Gp11 and a nanobody: what each mutation did at a modelled interface

Our target was Gp11, and our binder was a nanobody, with residues numbered sequentially along each chain.

Target, Gp11: MTEADLYPHLAHLAGGQVYPYVAPLLDGRPSVALPWVVFSLISSVSADVMGGQAESSVSVQIDVYAGTVTQARQIRQDAREAIMLLAPGSVSEMQDYIPENRCYRATLEFQVTV
Starting nanobody, the first parent sequence: QVQLVESGGGSVQAGGSLRLSCAASGRTSGLLVLAWFRQAPGKERENVAVIIRGGSFTYYAESVKGRFTISRDNAKNTVYLQMNSLKPEDTAVYYCAAEPRAVADLTGSSEYRYWGQGTQVTVSS

Modelled complex:
Amino acid sequence: MTEADLYPHLAHLAGGQVYPYVAPLLDGRPSVALPWVVFSLISSVSADVMGGQAESSVSVQIDVYAGTVTQARQIRQDAREAIMLLAPGSVSEMQDYIPENRCYRATLEFQVTV
Amino acid sequence: QVQLVESGGGSVQAGGSLRLSCAASGRTSGLLVLAWFRQAPGKERENVAVIIRGGSFTYYAESVKGRFTISRDNAKNTVYLQMNSLKPEDTAVYYCAAEPRAVADLTGSSEYRYWGQGTQVTVSS
Repeated sequence: MTEADLYPHLAHLAGGQVYPYVAPLLDGRPSVALPWVVFSLISSVSADVMGGQAESSVSVQIDVYAGTVTQARQIRQDAREAIMLLAPGSVSEMQDYIPENRCYRATLEFQVTV
Repeated sequence: QVQLVESGGGSVQAGGSLRLSCAASGRTSGLLVLAWFRQAPGKERENVAVIIRGGSFTYYAESVKGRFTISRDNAKNTVYLQMNSLKPEDTAVYYCAAEPRAVADLTGSSEYRYWGQGTQVTVSS
């Protein structure tokens, strides 16, 4: 699984402001208006399965940035629904507030077996 | 928890080179963003360089572009800062920092959860 495999599932989120790993920057700060989404492929682990060749597991993290916690949570829910076809496992969610940027962050993390 | 330990600091003449190391231990899986910051006496802590897990993205402060290189060795859970063509203005305590989630502002020190204790770099003219 690659970034190109995941992006089409997420491309509609946040008005199309969906980026791998980092939002566009100006002087190290985001150059796009809220909301936006960042997705990351954190790890890839191969393990042998009974009777077959290695099964790969990829850990995916989706971070939603928005001006309200309600908007951040809604976009994260939209992301969760959008990736259901990937049969995600080990789903976890958390949220926090980022004072320097005056924005909320809602995070979705899951695993995909390929 | 994650612990970060910097090493490789020291004194060097202007134009010289140093290589800093930051060894991460503990629960290091999932550290997404790793960075070097520095703080000179009487100044605010400032970002020097950032590397994102996944290998290809790096960011450098304008004052160090072309002179400093950030890299990582995932097998050793270690991040490096190669510092070439050092100037007296590079004199500072250098800190390693890490964050498990994507950050909105790569240069914002409050975005990083884990910090090392720092290593002194002194560049004499």

The structures and binding effects I describe were all calculated, and none was measured at the bench.

The first mutant carried Val103Met + Ser110Arg, both in CDR3, and its modelled interaction got weaker than the parent's. In the parent sequence, Ser110 hydrogen-bonded to the target's Glu100 and packed against it, while Val103 only grazed the target's Tyr65. The mutant had no reliably predicted placement, so its new contacts can't be read. Arginine could in principle have paired with Glu100, so charge doesn't explain the result; its bulk in place of a small serine may have mattered. The parent was kept.

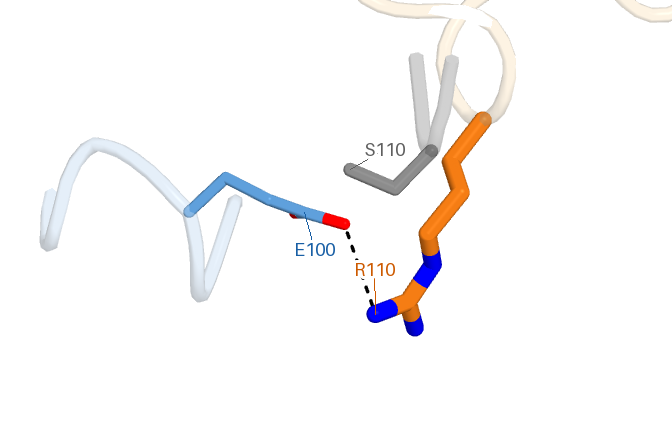
Close-up of Ser110Arg beside the target's Glu100, with the old side chain in gray, the new one in orange and the target residue in blue. Dashes in these pictures mark polar contacts in a single prediction; the text goes by what most predictions agree on, which may be fewer bonds.

Next came Arg101His + Asp105Leu, again in CDR3, and the predicted interaction weakened. Arg101 had been busy: a salt bridge with the target's Asp96, a hydrogen bond to Thr107, and packing on Met94, Arg105 and Thr107. Asp105 had a salt bridge with the target's Arg29, though it also sat near the like-charged Glu100. Histidine is shorter and less reliably charged, and leucine has no charge at all, so both salt bridges were probably compromised. The two changes can't be separated, and the parent sequence stood.

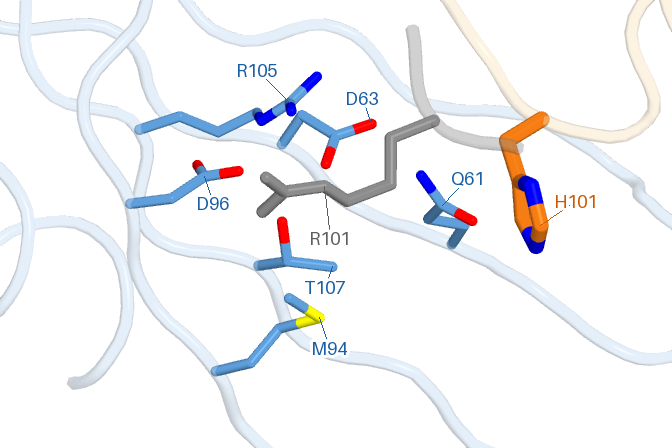
Close-up of Arg101His, with the target's Asp96, Arg105 and Thr107 among the residues drawn.

Then we looked at Leu32Ile + Ser110Arg, which pairs a CDR1 mutation with the arginine we had already met. The modelled interaction was weaker. Leu32 had packed on the target's Ser40, and Ser110 had held Glu100. Leucine and isoleucine are equally greasy and differ only in shape, so the arginine may have been the larger disturbance, but this pair doesn't prove it. The model was unsure where the mutant sat, and neither mutation was kept.

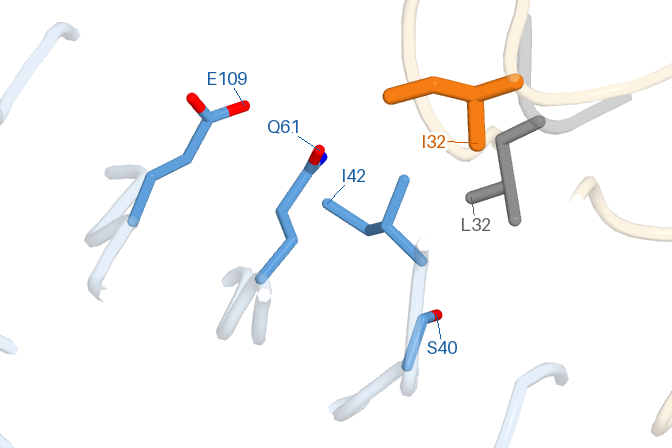
Close-up of Leu32Ile, with the target's Ser40 and Ile42 among the residues drawn.

The next mutant combined Tyr59Asn in CDR2 with Glu99Arg at the start of CDR3, and it too was predicted to interact more weakly. Tyr59 had laid its ring against the target's Gly28, and asparagine has no ring to offer. Glu99 had been only marginally in touch with the target's Arg105, where an arginine would bring like charge. Either change could have hurt. The parent sequence carried on unchanged.

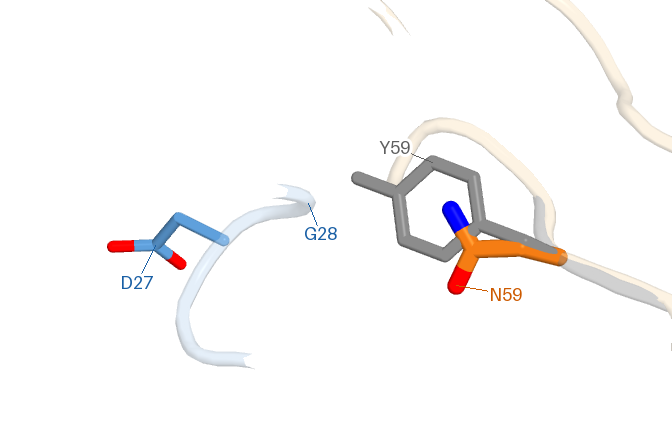
Close-up of Tyr59Asn, laid onto the earlier design's pose, with the target's Asp27 and Gly28.

Phe57Asn + Val103Ile followed, one mutation in CDR2 and one in CDR3, and the computed interaction got weaker. Phe57 had packed on the target's Val22 and Leu25, a greasy patch. Asparagine is polar and smaller, a poor match for that patch, which is the likeliest reason for the loss. Val103 had made little contact to begin with. We went back to the parent.

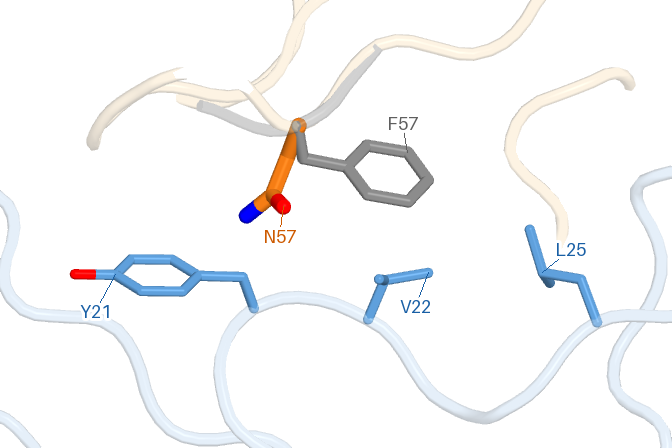
Close-up of Phe57Asn, laid onto the earlier design's pose, with the target's Tyr21, Val22 and Leu25.

Staying in CDR2, we had Ile52Pro + Phe57Tyr, and the modelled interaction weakened again. Ile52 had packed on the target's Tyr21 and Val22, next to the patch covered by Phe57. Tyrosine keeps the ring but adds a polar hydroxyl, while proline is rigid and could have disturbed the loop. Which of them did the damage is unresolved. Neither went forward.

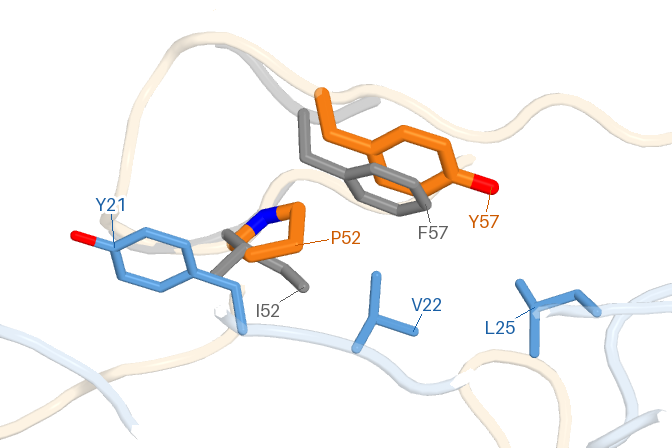
Close-up of Phe57Tyr + Ile52Pro, laid onto the earlier design's pose, with the target's Tyr21, Val22 and Leu25.

Back in CDR3, the mutant Arg101Asp + Gly108Ala was also predicted to interact more weakly. Here the charge at position 101 was reversed: where arginine had paired with the target's Asp96, there was now a second acid, and repulsion is a reasonable inference. Gly108 had come only just within reach of Glu100, so its contacts say little about what the alanine did. The parent sequence was retained.

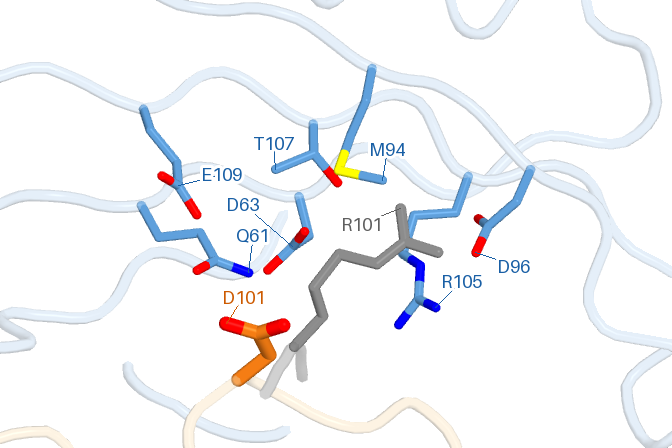
Close-up of Arg101Asp, with the target's Asp96, Arg105 and Thr107 among the residues drawn.

Now Asp105Thr + Glu111Gln, two CDR3 mutations that each removed a negative charge. The modelled interaction got far stronger. Asp105 gave up its salt bridge with the target's Arg29, yet Thr105 still packed on Arg29, added packing on Glu100 and gained a hydrogen bond to Asn101. Glu111 had hydrogen-bonded to Asn101; Gln111 did that and reached Glu100 as well. A plausible reason is that two acids near the target's acidic Glu100 had been replaced by neutral polar groups. The mutations came as a pair, so the credit is shared. Both were carried forward, giving us a new parent sequence.

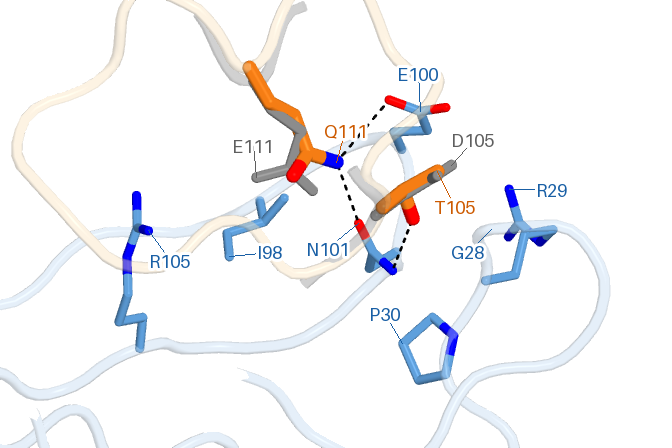
Close-up of Asp105Thr + Glu111Gln, with the target's Arg29, Glu100 and Asn101 among the residues drawn.

On that background we had Leu106Ser + Thr107Trp, and the predicted interaction became far weaker. Leu106 had packed on the target's Leu25 and shared a backbone-to-backbone hydrogen bond with Gly28. Serine is small and polar, so it would cover Leu25 poorly. Thr107 had lain at the edge of Asp27 and Gly28, where tryptophan is a very large newcomer. Either could be to blame, and both were dropped.

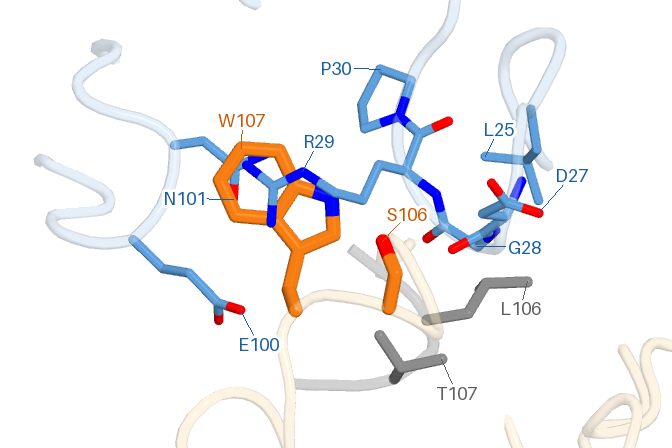
Close-up of Thr107Trp + Leu106Ser, laid onto the earlier design's pose, with the target's Leu25, Asp27 and Gly28 among the residues drawn.

Thr105Leu + Gln111Ser changed the two newly adopted positions, and the modelled interaction was far weaker. Leucine can't form the side-chain hydrogen bond that Thr105 had made to the target's Asn101, and serine is shorter than the glutamine that had reached both Glu100 and Asn101. Lost polar contacts are the likely cause, although the mutant's own pose was uncertain. Thr105 and Gln111 stayed.

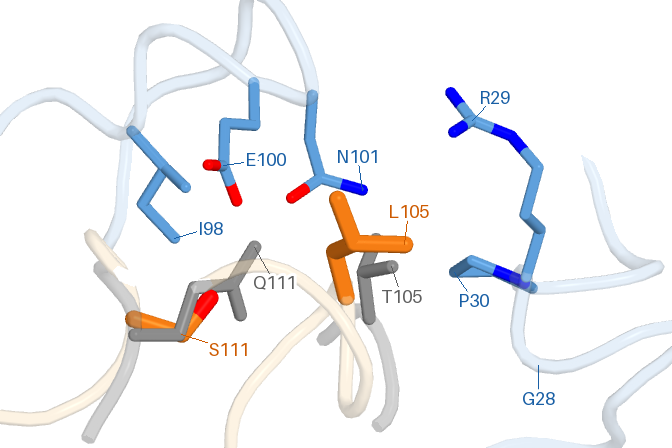
Close-up of Thr105Leu + Gln111Ser, with the target's Arg29, Glu100 and Asn101 among the residues drawn.

Arg53Trp + Ala102Ser came next, in CDR2 and CDR3, and the computed interaction got stronger. Arg53 had packed on the target's Ile42, whereas Trp53 held no steady contact. Ala102 already packed on Val38 and used its backbone to hydrogen-bond to Tyr65 and Arg105. Ser102 kept all that, added a backbone hydrogen bond to Asp63, and made further hydrogen bonds to Asp63 and Tyr65. The contacts therefore point to the serine's added hydroxyl, though the pair was never split. Both mutations joined the parent sequence.

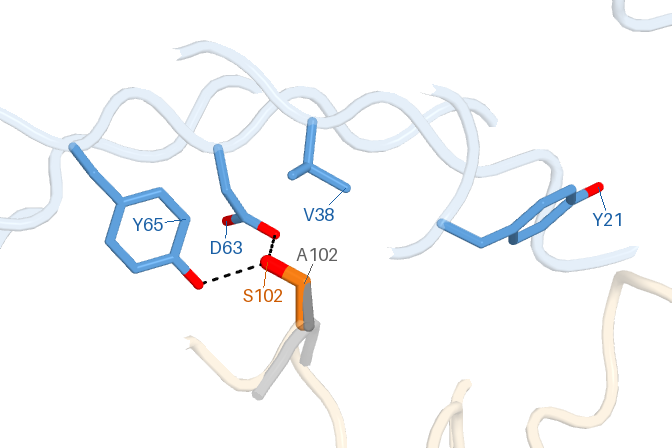
Close-up of Ala102Ser, with the target's Tyr21, Val38, Asp63 and Tyr65.

With Phe57Tyr + Arg101Glu, the modelled interaction got far weaker. We had seen this tyrosine before, beside Ile52Pro, and there too the prediction fell. Arg101 still held its salt bridge with the target's Asp96, and glutamate would set acid against acid, as aspartate had. The shares of the two mutations can't be told apart. The parent was left alone.

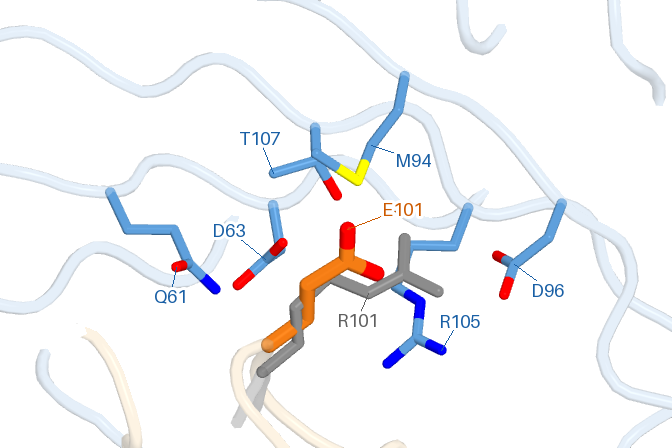
Close-up of Arg101Glu, with the target's Asp96, Arg105 and Thr107 among the residues drawn.

Gly54Tyr + Leu106Val, in CDR2 and CDR3, gave a stronger predicted interaction. Gly54 had scarcely met the target; Tyr54 packed on its Tyr21 and Ile42. Val106 lost Leu106's packing on Val22 but kept Leu25 and the backbone hydrogen bond with Gly28, and also packed on Gly28. Ile52 lost its contact with Val22. The tyrosine's new aromatic surface is a likely contributor, but valine could have helped too. Both were carried forward.

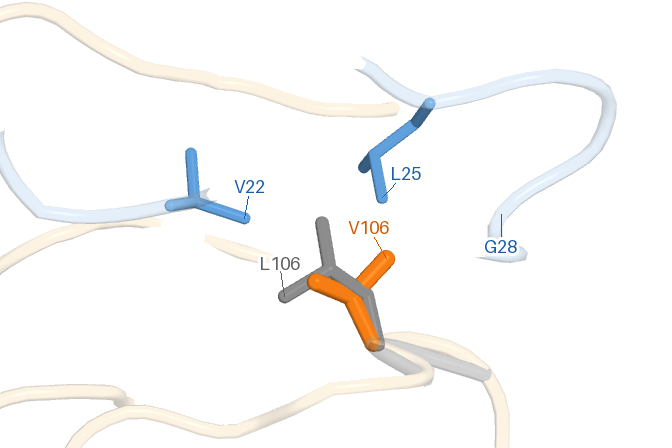
Close-up of Leu106Val, with the target's Val22, Leu25 and Gly28.

Arg101Gln + Ser110Gly left the modelled interaction about where it was. Gln101 lost the salt bridge with the target's Asp96 but hydrogen-bonded to Asp63 and Thr107 and still packed on Arg105. Gly110 gave up the hydrogen bond to Glu100, and Ile52 regained Val22. New polar contacts may have offset the lost ones. With no gain to show, the parent sequence remained.

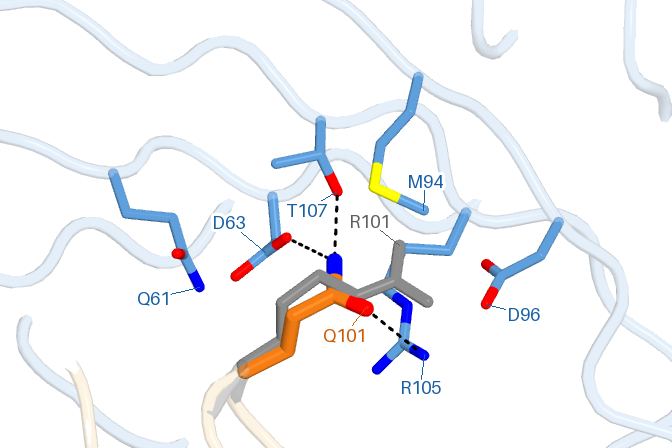
Close-up of Arg101Gln, with the target's Asp63, Asp96 and Thr107 among the residues drawn.

Thr105Ala + Thr107Ser weakened the predicted interaction. Ala105 kept its packing on the target's Arg29 but lost Glu100 and the hydrogen bond to Asn101, which alanine's side chain can't make. Ser107 actually gained hydrogen bonds and packing at Gly28, and Tyr59 gained a hydrogen bond to that glycine's backbone. Against this, Tyr54 lost Tyr21 and Phe57 lost Leu25. On balance the losses seem to have outweighed the gains, and the parent was kept.

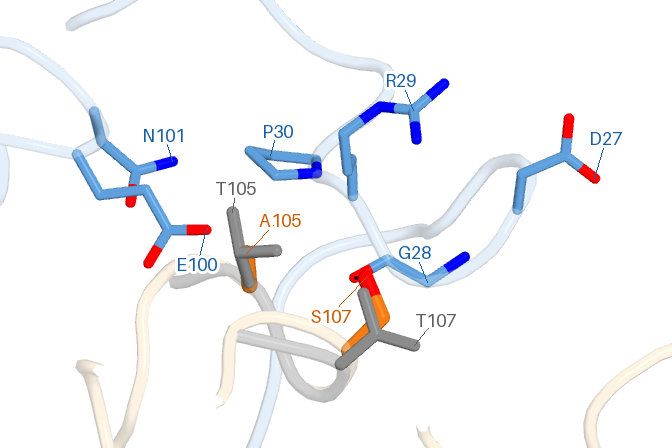
Close-up of Thr105Ala + Thr107Ser, with the target's Gly28, Arg29, Glu100 and Asn101 among the residues drawn.

Tyr59Glu + Arg101Gln made the modelled interaction far weaker. Tyr59 had packed on the target's Asp27 and Gly28; Glu59 merely skimmed Gly28, having lost the aromatic ring. Gln101, which had found hydrogen bonds beside Ser110Gly, now packed only on Gln61. The same glutamine had been tolerated before, so the glutamate is a reasonable suspect, without being proven. Neither mutation was adopted.

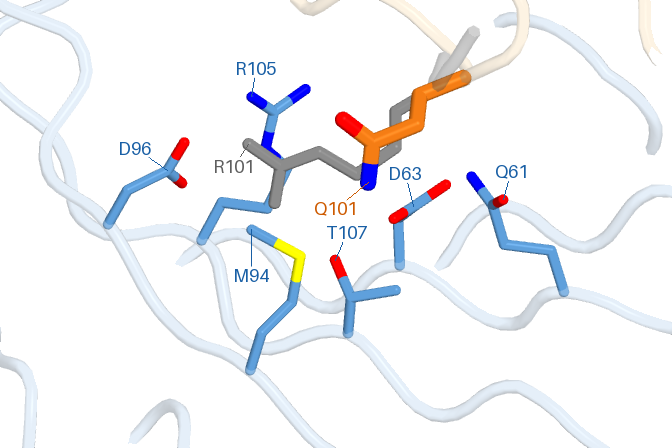
Close-up of Arg101Gln, with the target's Gln61, Asp96 and Arg105 among the residues drawn.

That was the last mutant. The overall best was the parent sequence carrying Asp105Thr, Glu111Gln, Arg53Trp, Ala102Ser, Gly54Tyr and Leu106Val, with a predicted interaction far stronger than the starting nanobody's.

Final nanobody: QVQLVESGGGSVQAGGSLRLSCAASGRTSGLLVLAWFRQAPGKERENVAVIIWYGSFTYYAESVKGRFTISRDNAKNTVYLQMNSLKPEDTAVYYCAAEPRSVATVTGSSQYRYWGQGTQVTVSS

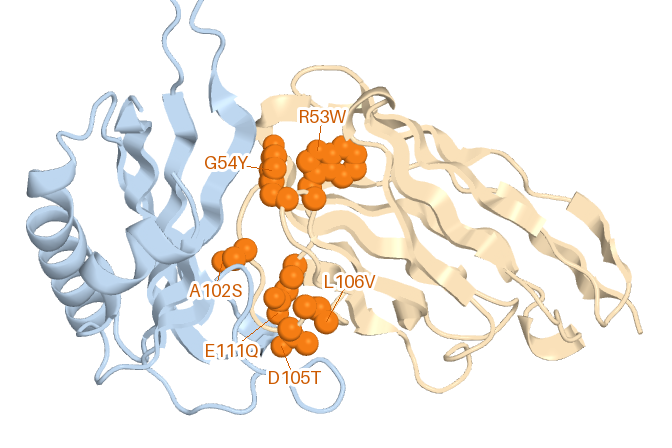
The whole final complex, with Gp11 in pale blue, the nanobody in pale orange and the side chains that differ from the start as orange spheres.

So what does Gp11 want from a binder, as far as these predictions go? Around the target's Val22 and Leu25, they favor greasy side chains: phenylalanine at 57 and valine or leucine at 106. Polar replacements there always came with losses, though always in company. Beside Asp27 and Gly28, they favor an aromatic residue at 59, and Tyr54 adds another ring over Tyr21 and Ile42.

Near Glu100 and Asn101, they favor neutral side chains that can hydrogen-bond, threonine at 105 and glutamine at 111. Acids there are best avoided, and leucine or alanine at 105 fared worse. Position 110 seems to want something small; arginine appeared only in weakened mutants. At 102, a serine facing Asp63 and Tyr65 looks useful.

At 101, facing Asp96, arginine is the safest choice and acids the ones to avoid; glutamine held up in one pairing and not in another. Trp53 came along with a gain but showed no steady contact, so its value remains open.